Substitutions in a minibinder against the Leptolinea ribonuclease P protein

The binder covers a sheet of strands on the protein component of ribonuclease P from Leptolinea, together with adjoining loops and helical residues. This surface has a hydrophobic centre and a largely basic rim.

Target sequence: MKRRFRLTRSNDIKRVRRAGKSYAHPLVVLVVSTASENTHRIAIITGKSVGGAVERNLIRRRLRAICDHLLPEMKPGFEAVLIARGPSQKAEFRDLENVVSSVFQRAGLINISNG

Starting sequence of the 92-residue minibinder: SELKRYLKVMLAFFQEEKKRAEEAGDPDLAFIFSVHADIADALLENVESDPEVEEIMAMNEQVFENALKELGVDPEEMKKRFEEADAKEDAQ

Computed backbone of the complex, before any changes:
């Protein structure tokens, strides 16, 4: 018999949920919730609307690179899911980068630096 | 799995509601359903490989309810229609 060592934070998870929000654009959706302090987590997921496995893998890599570039500007204390929508597969990288930056900014997750 | 089945029902439901909103000439509502269909689609593709899908799904339900409220749509009526669709799938 395998022991079940999966410890969940279910008791704390129920207390964390106040309100989630989504910030949608034709190319991507950002879904955000508040999380434990001093951390940020960004999951990047894709569905069949983006295309086949090759297309989904490519867009995930592009979105990951964009998020890595934005990390220094991000505020702590959130968990987010960035979802690629179908049209994102045809977007130029610069446009995709601008869109991703904009949804994070609309969500208040990026510091408005004095850049 | 039961989570996978639930996500399939959720995806189909949002796609149908998007279609209804488009036919009713309500592009803002159609956009919301389109967004949440894409979320369900992505969760479904990751349901067997990502242990956090259930938590993300729960978060998405709250986000959906809030979006409906902002558009003046009754979340309880929408929830009832979804629960009926889910129950029908179980009965089959």
């Amino acid at each position: 018999m395998k022991r079940r060592f999966r410890l969940t934070r279910s008791n704390d998870i129920k207390r964390v949920r106040r309100a989630g929000k989504s910030y949608a654009h034709p190319l991507v959706v950002l879904v955000v919730s508040t999380a434990s302090e001093n951390t940020h987590r960004i999951a990047i997921i894709t569905g069949k609307s983006v295309g086949g496995a090759v297309e989904r893998n490519l867009i995930r890599r592009r979105l990951r690179a964009i998020c890595d570039h934005l990390l220094p500007e991000m505020k702590p204390g959130f968990e987010a899911v960035l979802i690629a929508r179908g049209p994102s597969q045809k977007a130029e990288f610069r446009d995709l980068e601008n869109v991703v930056s904009s949804v994070f900014q609309r969500a208040g997750l990026i510091n408005i630096s004095n850049g | 799995s039961e989570l996978k089945r639930y996500l399939k029902v959720m995806l189909a439901f949002f796609q149908e509601e998007k279609k209804r909103a488009e036919e009713a000439g309500d592009p803002d509502l159609a956009f919301i359903f389109s967004v949440h269909a894409d979320i369900a689609d992505a969760l479904l593709e990751n349901v067997e490989s990502d242990p956090e899908v259930e938590e993300i799904m729960a978060m998405n339900e709250q986000v959906f309810e809030n979006a409906l409220k902002e558009l003046g749509v009754d979340p309880e009526e929408m929830k009832k229609r979804f629960e009926e669709a889910d129950a029908k799938e179980d009965a089959q």

Binder helix 2 lies across target Ala24, Val29, Ile45 and Ile83 and offers acidic side chains to target Arg56 and Arg85. Helix 3 covers target Val31 and Val81. All structures and binding effects described here are computed predictions, not experimental findings. Each mutant is made from the incumbent, the best design so far, and residues belong to the binder unless assigned to the target.

(1) The first mutant changes His36 to Gln, Asp41 to Ser, Asn46 to Thr and Met59 to Glu. The original residues respectively graze target Ser22, hydrogen-bond to the target backbone at Lys48 and Ser49, meet target Ile45, and cover target Val31 and Ser33. Binding is predicted to be far looser than the incumbent's. No reliable pose emerges; a charge at position 59 may suit the hydrophobic sheet poorly, though its effect is not isolated.

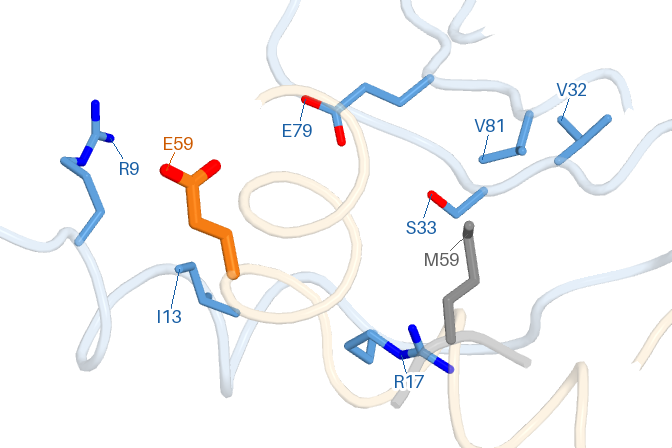
Met59 to Glu, overlaid on the earlier pose near target Val32, Ser33 and Val81, with the old side chain gray, the new one orange and target residues blue. These views use one predicted model apiece and draw its polar contacts as dashes; only those that persist from model to model count as bonds in the text.

(2) Val35 to Ala shortens a side chain resting on target Ala24 and Val29, while Ala58 to Glu alters a residue whose backbone hydrogen-bonds to target Arg17. The modelled complex is tighter, and both substitutions are carried forward. Ala35 only brushes the target, and Glu58 has no stable partner. The binder shifts, however, bringing Phe31 onto target Pro26 and Ile39 onto target Val29, perhaps because alanine lets the helix seat better.

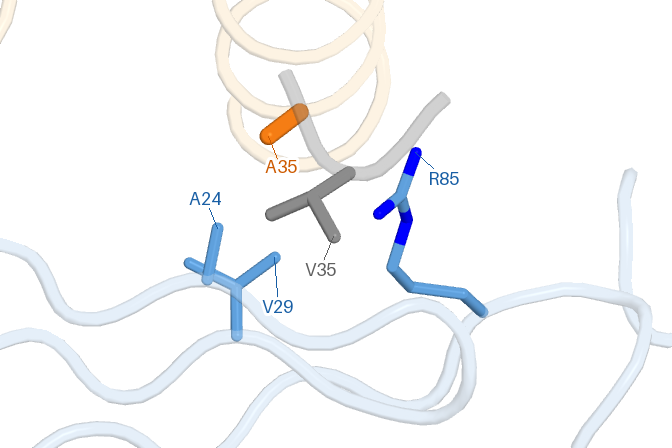
Val35 to Ala beside target Ala24, Val29 and Arg85.

(3) Asn60 to Met and Gln62 to Asp replace residues that skim the target, the former at Val31 and Val81, the latter at Gly20. Predicted binding improves, making this mutant the incumbent. In an adjusted pose, Met60 packs against both valines and Asp62 lies lightly against target Arg18, Ala19 and Gly20. Either hydrophobic coverage or charge complementarity could contribute.

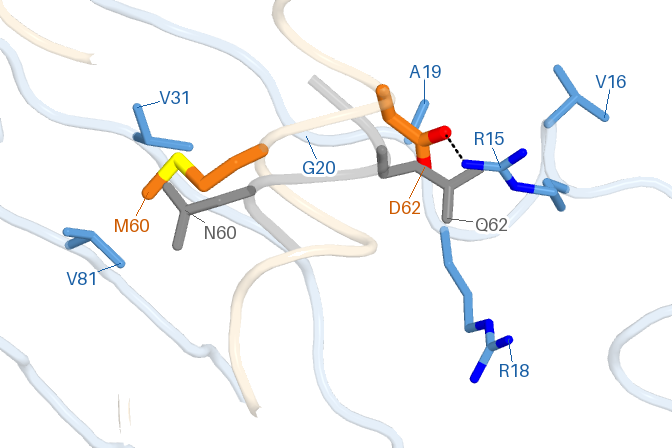
Asn60 to Met and Gln62 to Asp, with target Arg18, Gly20, Val31 and Val81.

(4) Ala35 to Asp changes a residue grazing target Ala24, Val29 and Arg85, and Ala42 to Ile one seated on target Ile45 and Thr46. This mutant is expected to bind far more loosely. Asp35 forms a salt bridge with target Arg85 and Ile42 reaches target Gly47 and Ile83, but the binder moves and Phe31 loses its packing. The larger side chains plausibly displace the helix.

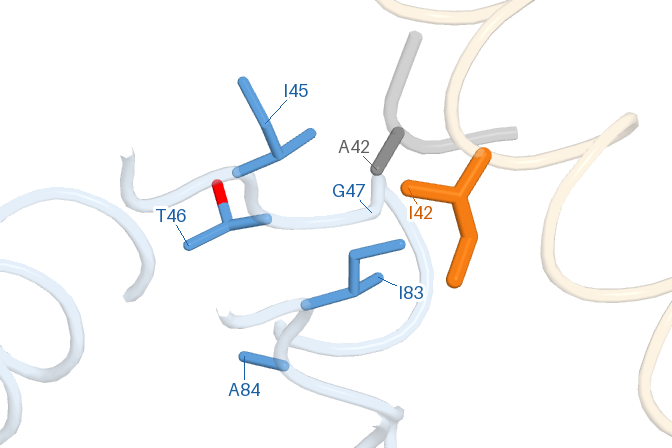
Ala42 to Ile among target Ile45, Thr46, Gly47 and Ile83.

(5) Asp38 to Trp and Glu58 to Arg replace acids that, in the incumbent, pair with target Arg85 and Arg18 respectively. The computed complex is much weaker, and the binder cannot be placed with confidence. Removing both salt bridges while adding positive charge near a basic rim is a likely cause.

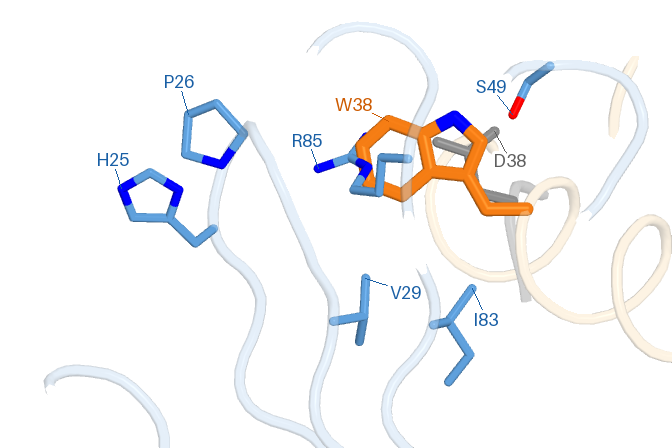
Asp38 to Trp, overlaid on the earlier pose near target Val29, Ile83 and Arg85.

(6) Asp38 to Ser and Glu58 to Tyr alter the same arginine partners, alongside Asp62 to Glu, near target Arg18, and Val63 to Met, on target Gly20 and Val31. Predicted binding deteriorates sharply. In the shifted pose, Ser38 merely grazes target Ile83, Tyr58 meets target Arg3 and Phe5, Met63 covers target Val31 and Ser33, and Glu62 approaches target Glu79. Lost salt bridges and new repulsion may outweigh the fresh packing.

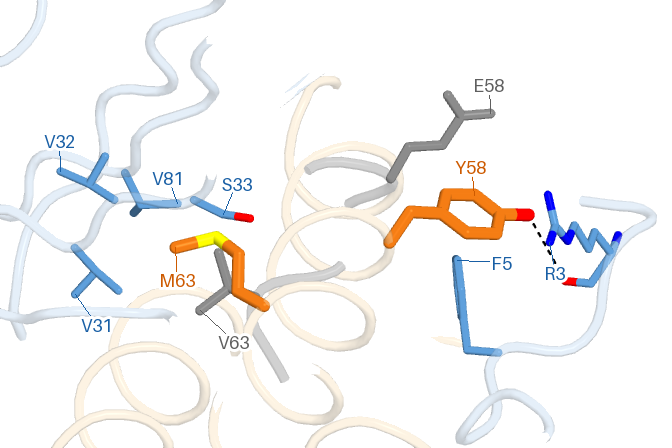
Val63 to Met and Glu58 to Tyr near target Arg3, Phe5, Val31 and Ser33, with the old binder overlaid on the new pose.

(7) Met60 to Ile, over target Val31 and Val81, accompanies Ala85 to Leu, off the interface in helix 4. Predicted affinity is about the same, and the incumbent stays. Ile60 retains the contact with target Val31, while Leu85 finds no partner, suggesting some latitude in hydrophobic shape at position 60.

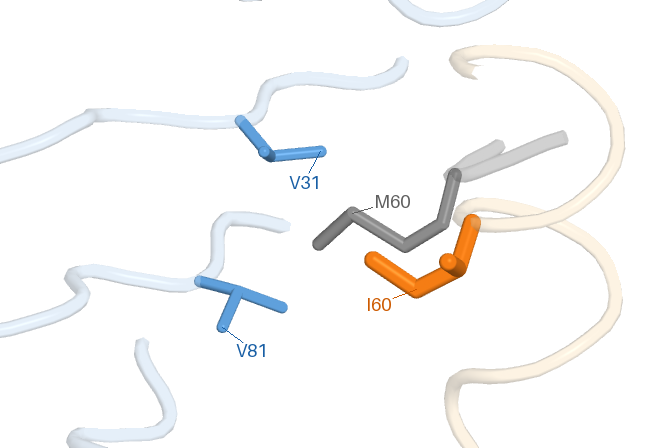
Met60 to Ile with target Val31 and Val81.

(8) This mutant combines Asp41 to Glu, Ile56 to Val, Met59 to Phe and Glu65 to His. Asp41 holds target Gly47 through Ser49, Ile56 touches target Val81, Met59 covers target Val31 and Ser33, and Glu65 is free. The modelled complex is less tight. Phe59 spreads further across the sheet, Val56 keeps its contact and His65 remains free, but Glu41 lacks the hydrogen bond to target Ser49. The longer acid may fit that backbone less well.

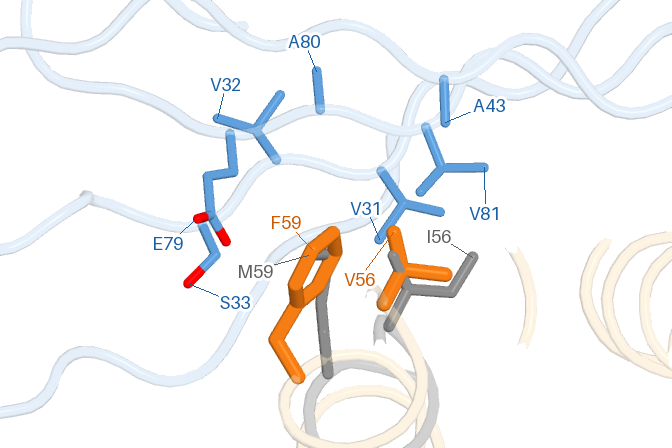
Met59 to Phe and Ile56 to Val over target Val31, Ser33, Glu79 and Val81.

(9) Leu43 to Phe enlarges a residue lying on target Ile45, and Glu65 to Tyr changes one without a regular partner. Computed binding deteriorates. Phe43 adds target Val81 and Tyr65 brushes target Leu7, but the binder shifts and Ile56 and Met60 leave that valine. The ring at position 43 may crowd helix 3 away.

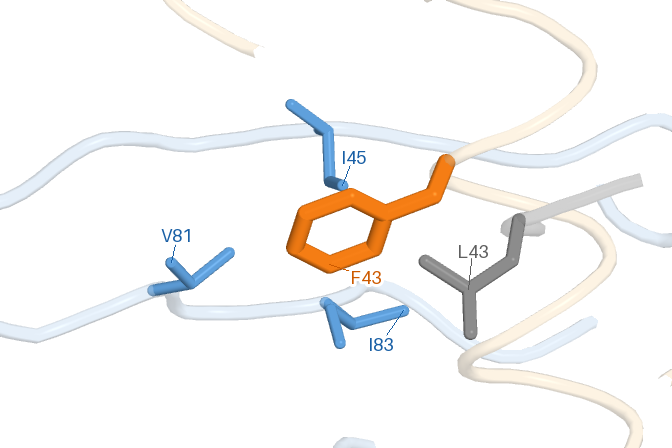
Leu43 to Phe beside target Ile45, Val81 and Ile83.

(10) Asn46 to Asp replaces a hydrogen-bond partner of the target Thr46 backbone, and Glu52 to Asp shortens a residue skimming target Ala43. Binding is expected to be far looser. Asp46 gains a salt bridge with target Arg60, while Asp52 makes no lasting contact. Aspartate lacks asparagine's hydrogen-bond donor, which may matter more than the added ion pair.

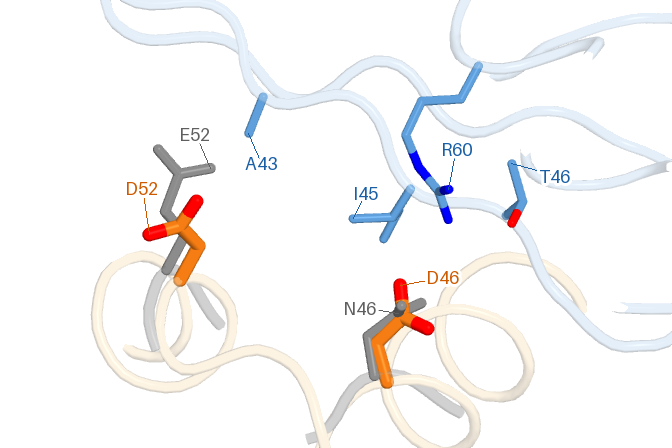
Asn46 to Asp and Glu52 to Asp, with target Ala43, Ile45, Thr46 and Arg60.

(11) Phe31 to Gly and Asp41 to Met alter the contacts with target Ala24 through Pro26 and target Gly47 through Ser49 respectively. The predicted complex is much less tight. Neither new residue engages the target steadily and the binder moves, consistent with helix 2 losing two anchors.

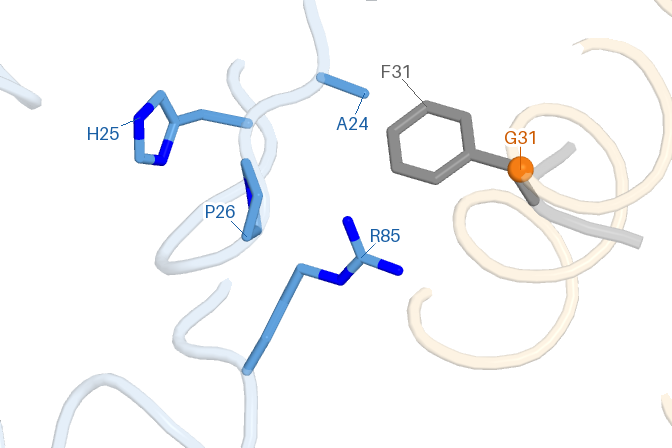
Phe31 to Gly near target Ala24, His25, Pro26 and Arg85.

(12) Ile39 to Met, Leu43 to Arg, Glu45 to Lys and Asp62 to Ile come together. Ile39 rests on target Val29 and Ile83, Leu43 on target Ile45, Glu45 pairs with target Arg56, and Asp62 grazes target Arg18. Modelled binding deteriorates greatly, leaving no dependable pose. Positive charges facing the hydrophobic centre and basic rim are plausible causes.

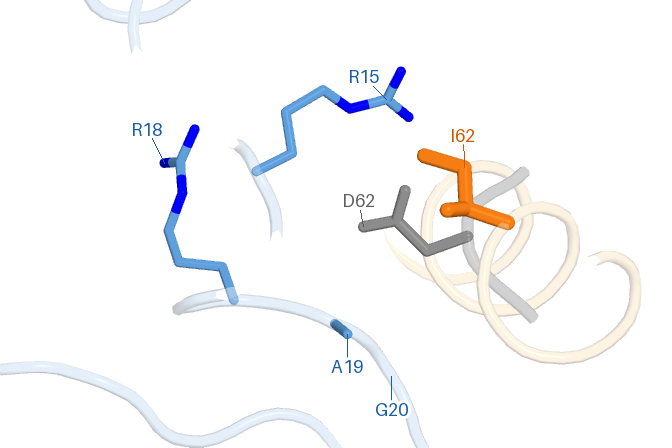
Asp62 to Ile, overlaid on the earlier pose near target Arg15, Arg18, Ala19 and Gly20.

(13) Phe31 to Trp, Ser34 to Tyr, Asp38 to Glu and Ile39 to His all fall in helix 2. Phe31 covers target Ala24 through Pro26, Ser34 and Asp38 hold target Arg85, and Ile39 meets target Val29 and Ile83. Far looser binding is predicted. The pose is too uncertain to assign contacts, but the added bulk may overfill this patch.

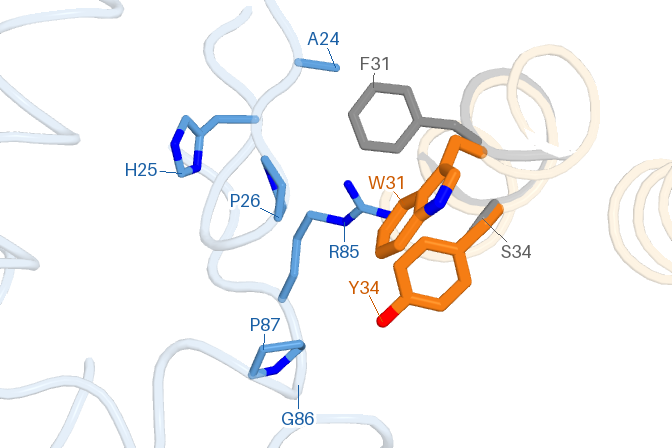
Phe31 to Trp and Ser34 to Tyr, overlaid on the earlier pose near target Ala24, Pro26 and Arg85.

(14) Glu45 to Thr and Val63 to Ala accompany two substitutions outside the interface, Glu61 to Thr and Glu89 to Phe. Glu45 pairs with target Arg56, and Val63 lies on target Gly20 and Val31. The computed complex is tighter, and all four are carried forward. Thr45 trades the salt bridge for a hydrogen bond to the target Lys48 backbone, Ala63 settles on target Lys21 and Ser22, and His36 hydrogen-bonds to that serine. Thr61 and Phe89 remain free, and Met60 loses its packing. Smaller side chains may allow a closer fit, although no single substitution can be credited.

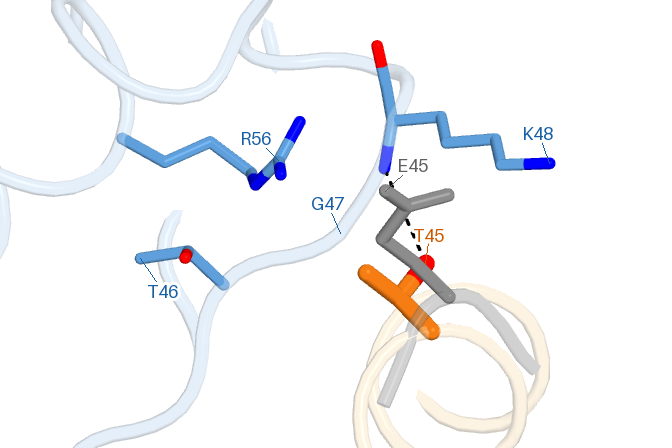
Glu45 to Thr beside target Thr46, Gly47, Lys48 and Arg56.

(15) Phe31 to Tyr changes the ring on target Ala24 through Pro26, and Asp38 to Tyr the acid paired with target Arg85. Predicted binding deteriorates severely. Tyr31 keeps only target Ala24, while Tyr38 contacts target Ser49 and Ile83 through Arg85 without a salt bridge. The binder shifts and Ser34 and Asp41 lose hydrogen bonds, suggesting that the new contacts disrupt a more useful network.

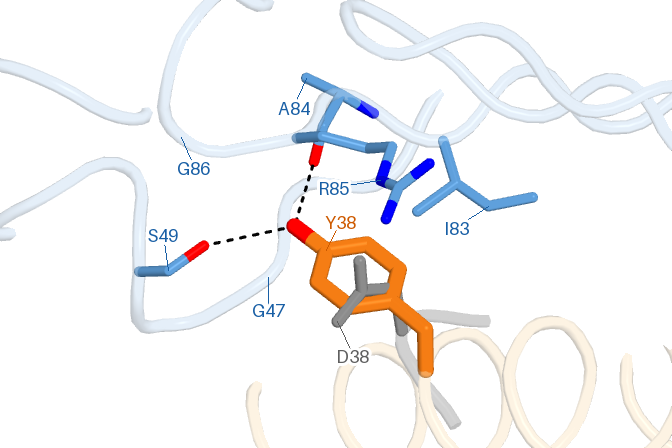
Asp38 to Tyr among target Ser49, Ile83, Ala84 and Arg85.

(16) Lys79 to Arg and Glu83 to Asp alter helix 4 residues with no persistent target contact. Predicted affinity is essentially indistinguishable from that of the incumbent, which is retained. Both substitutions preserve charge and remain outside the interface, which probably explains the result.

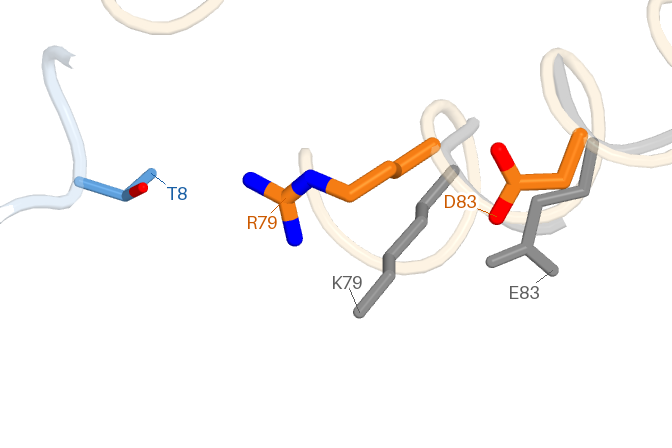
Lys79 to Arg and Glu83 to Asp, with target Thr8.

The best design overall is mutant 14, predicted to bind far better than the start. It carries Val35 to Ala, Glu45 to Thr, Ala58 to Glu, Asn60 to Met, Glu61 to Thr, Gln62 to Asp, Val63 to Ala and Glu89 to Phe, and its interface is modelled with confidence.

Final sequence: SELKRYLKVMLAFFQEEKKRAEEAGDPDLAFIFSAHADIADALLTNVESDPEVEEIMEMMTDAFENALKELGVDPEEMKKRFEEADAKFDAQ

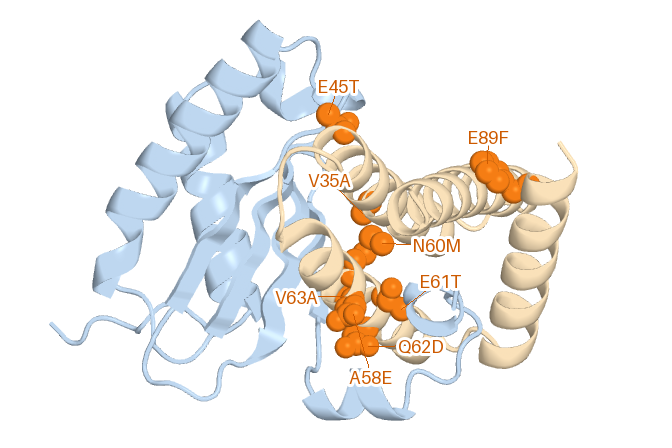
The final complex, with the target pale blue, the binder pale orange and side chains that differ from the start as orange spheres.

The predictions favor aliphatic side chains over the target's hydrophobic centre, supplied by Ile39, Leu43, Ile56 and Met59, with Phe31 against target Ala24 through Pro26. At the rim they favor short polar residues: Ser34 and Asp38 for target Arg85, and Asp41, Thr45 and Asn46 for the target backbone from Thr46 to Ser49. Alanine appears to suit positions 35, 42 and 63. Because substitutions came in groups, these individual preferences remain inferences. The predictions argue against charges over the centre, added positive charge near the rim, replacing Asp38 or Asp41, and bulky residues that gain contacts by displacing their neighbours.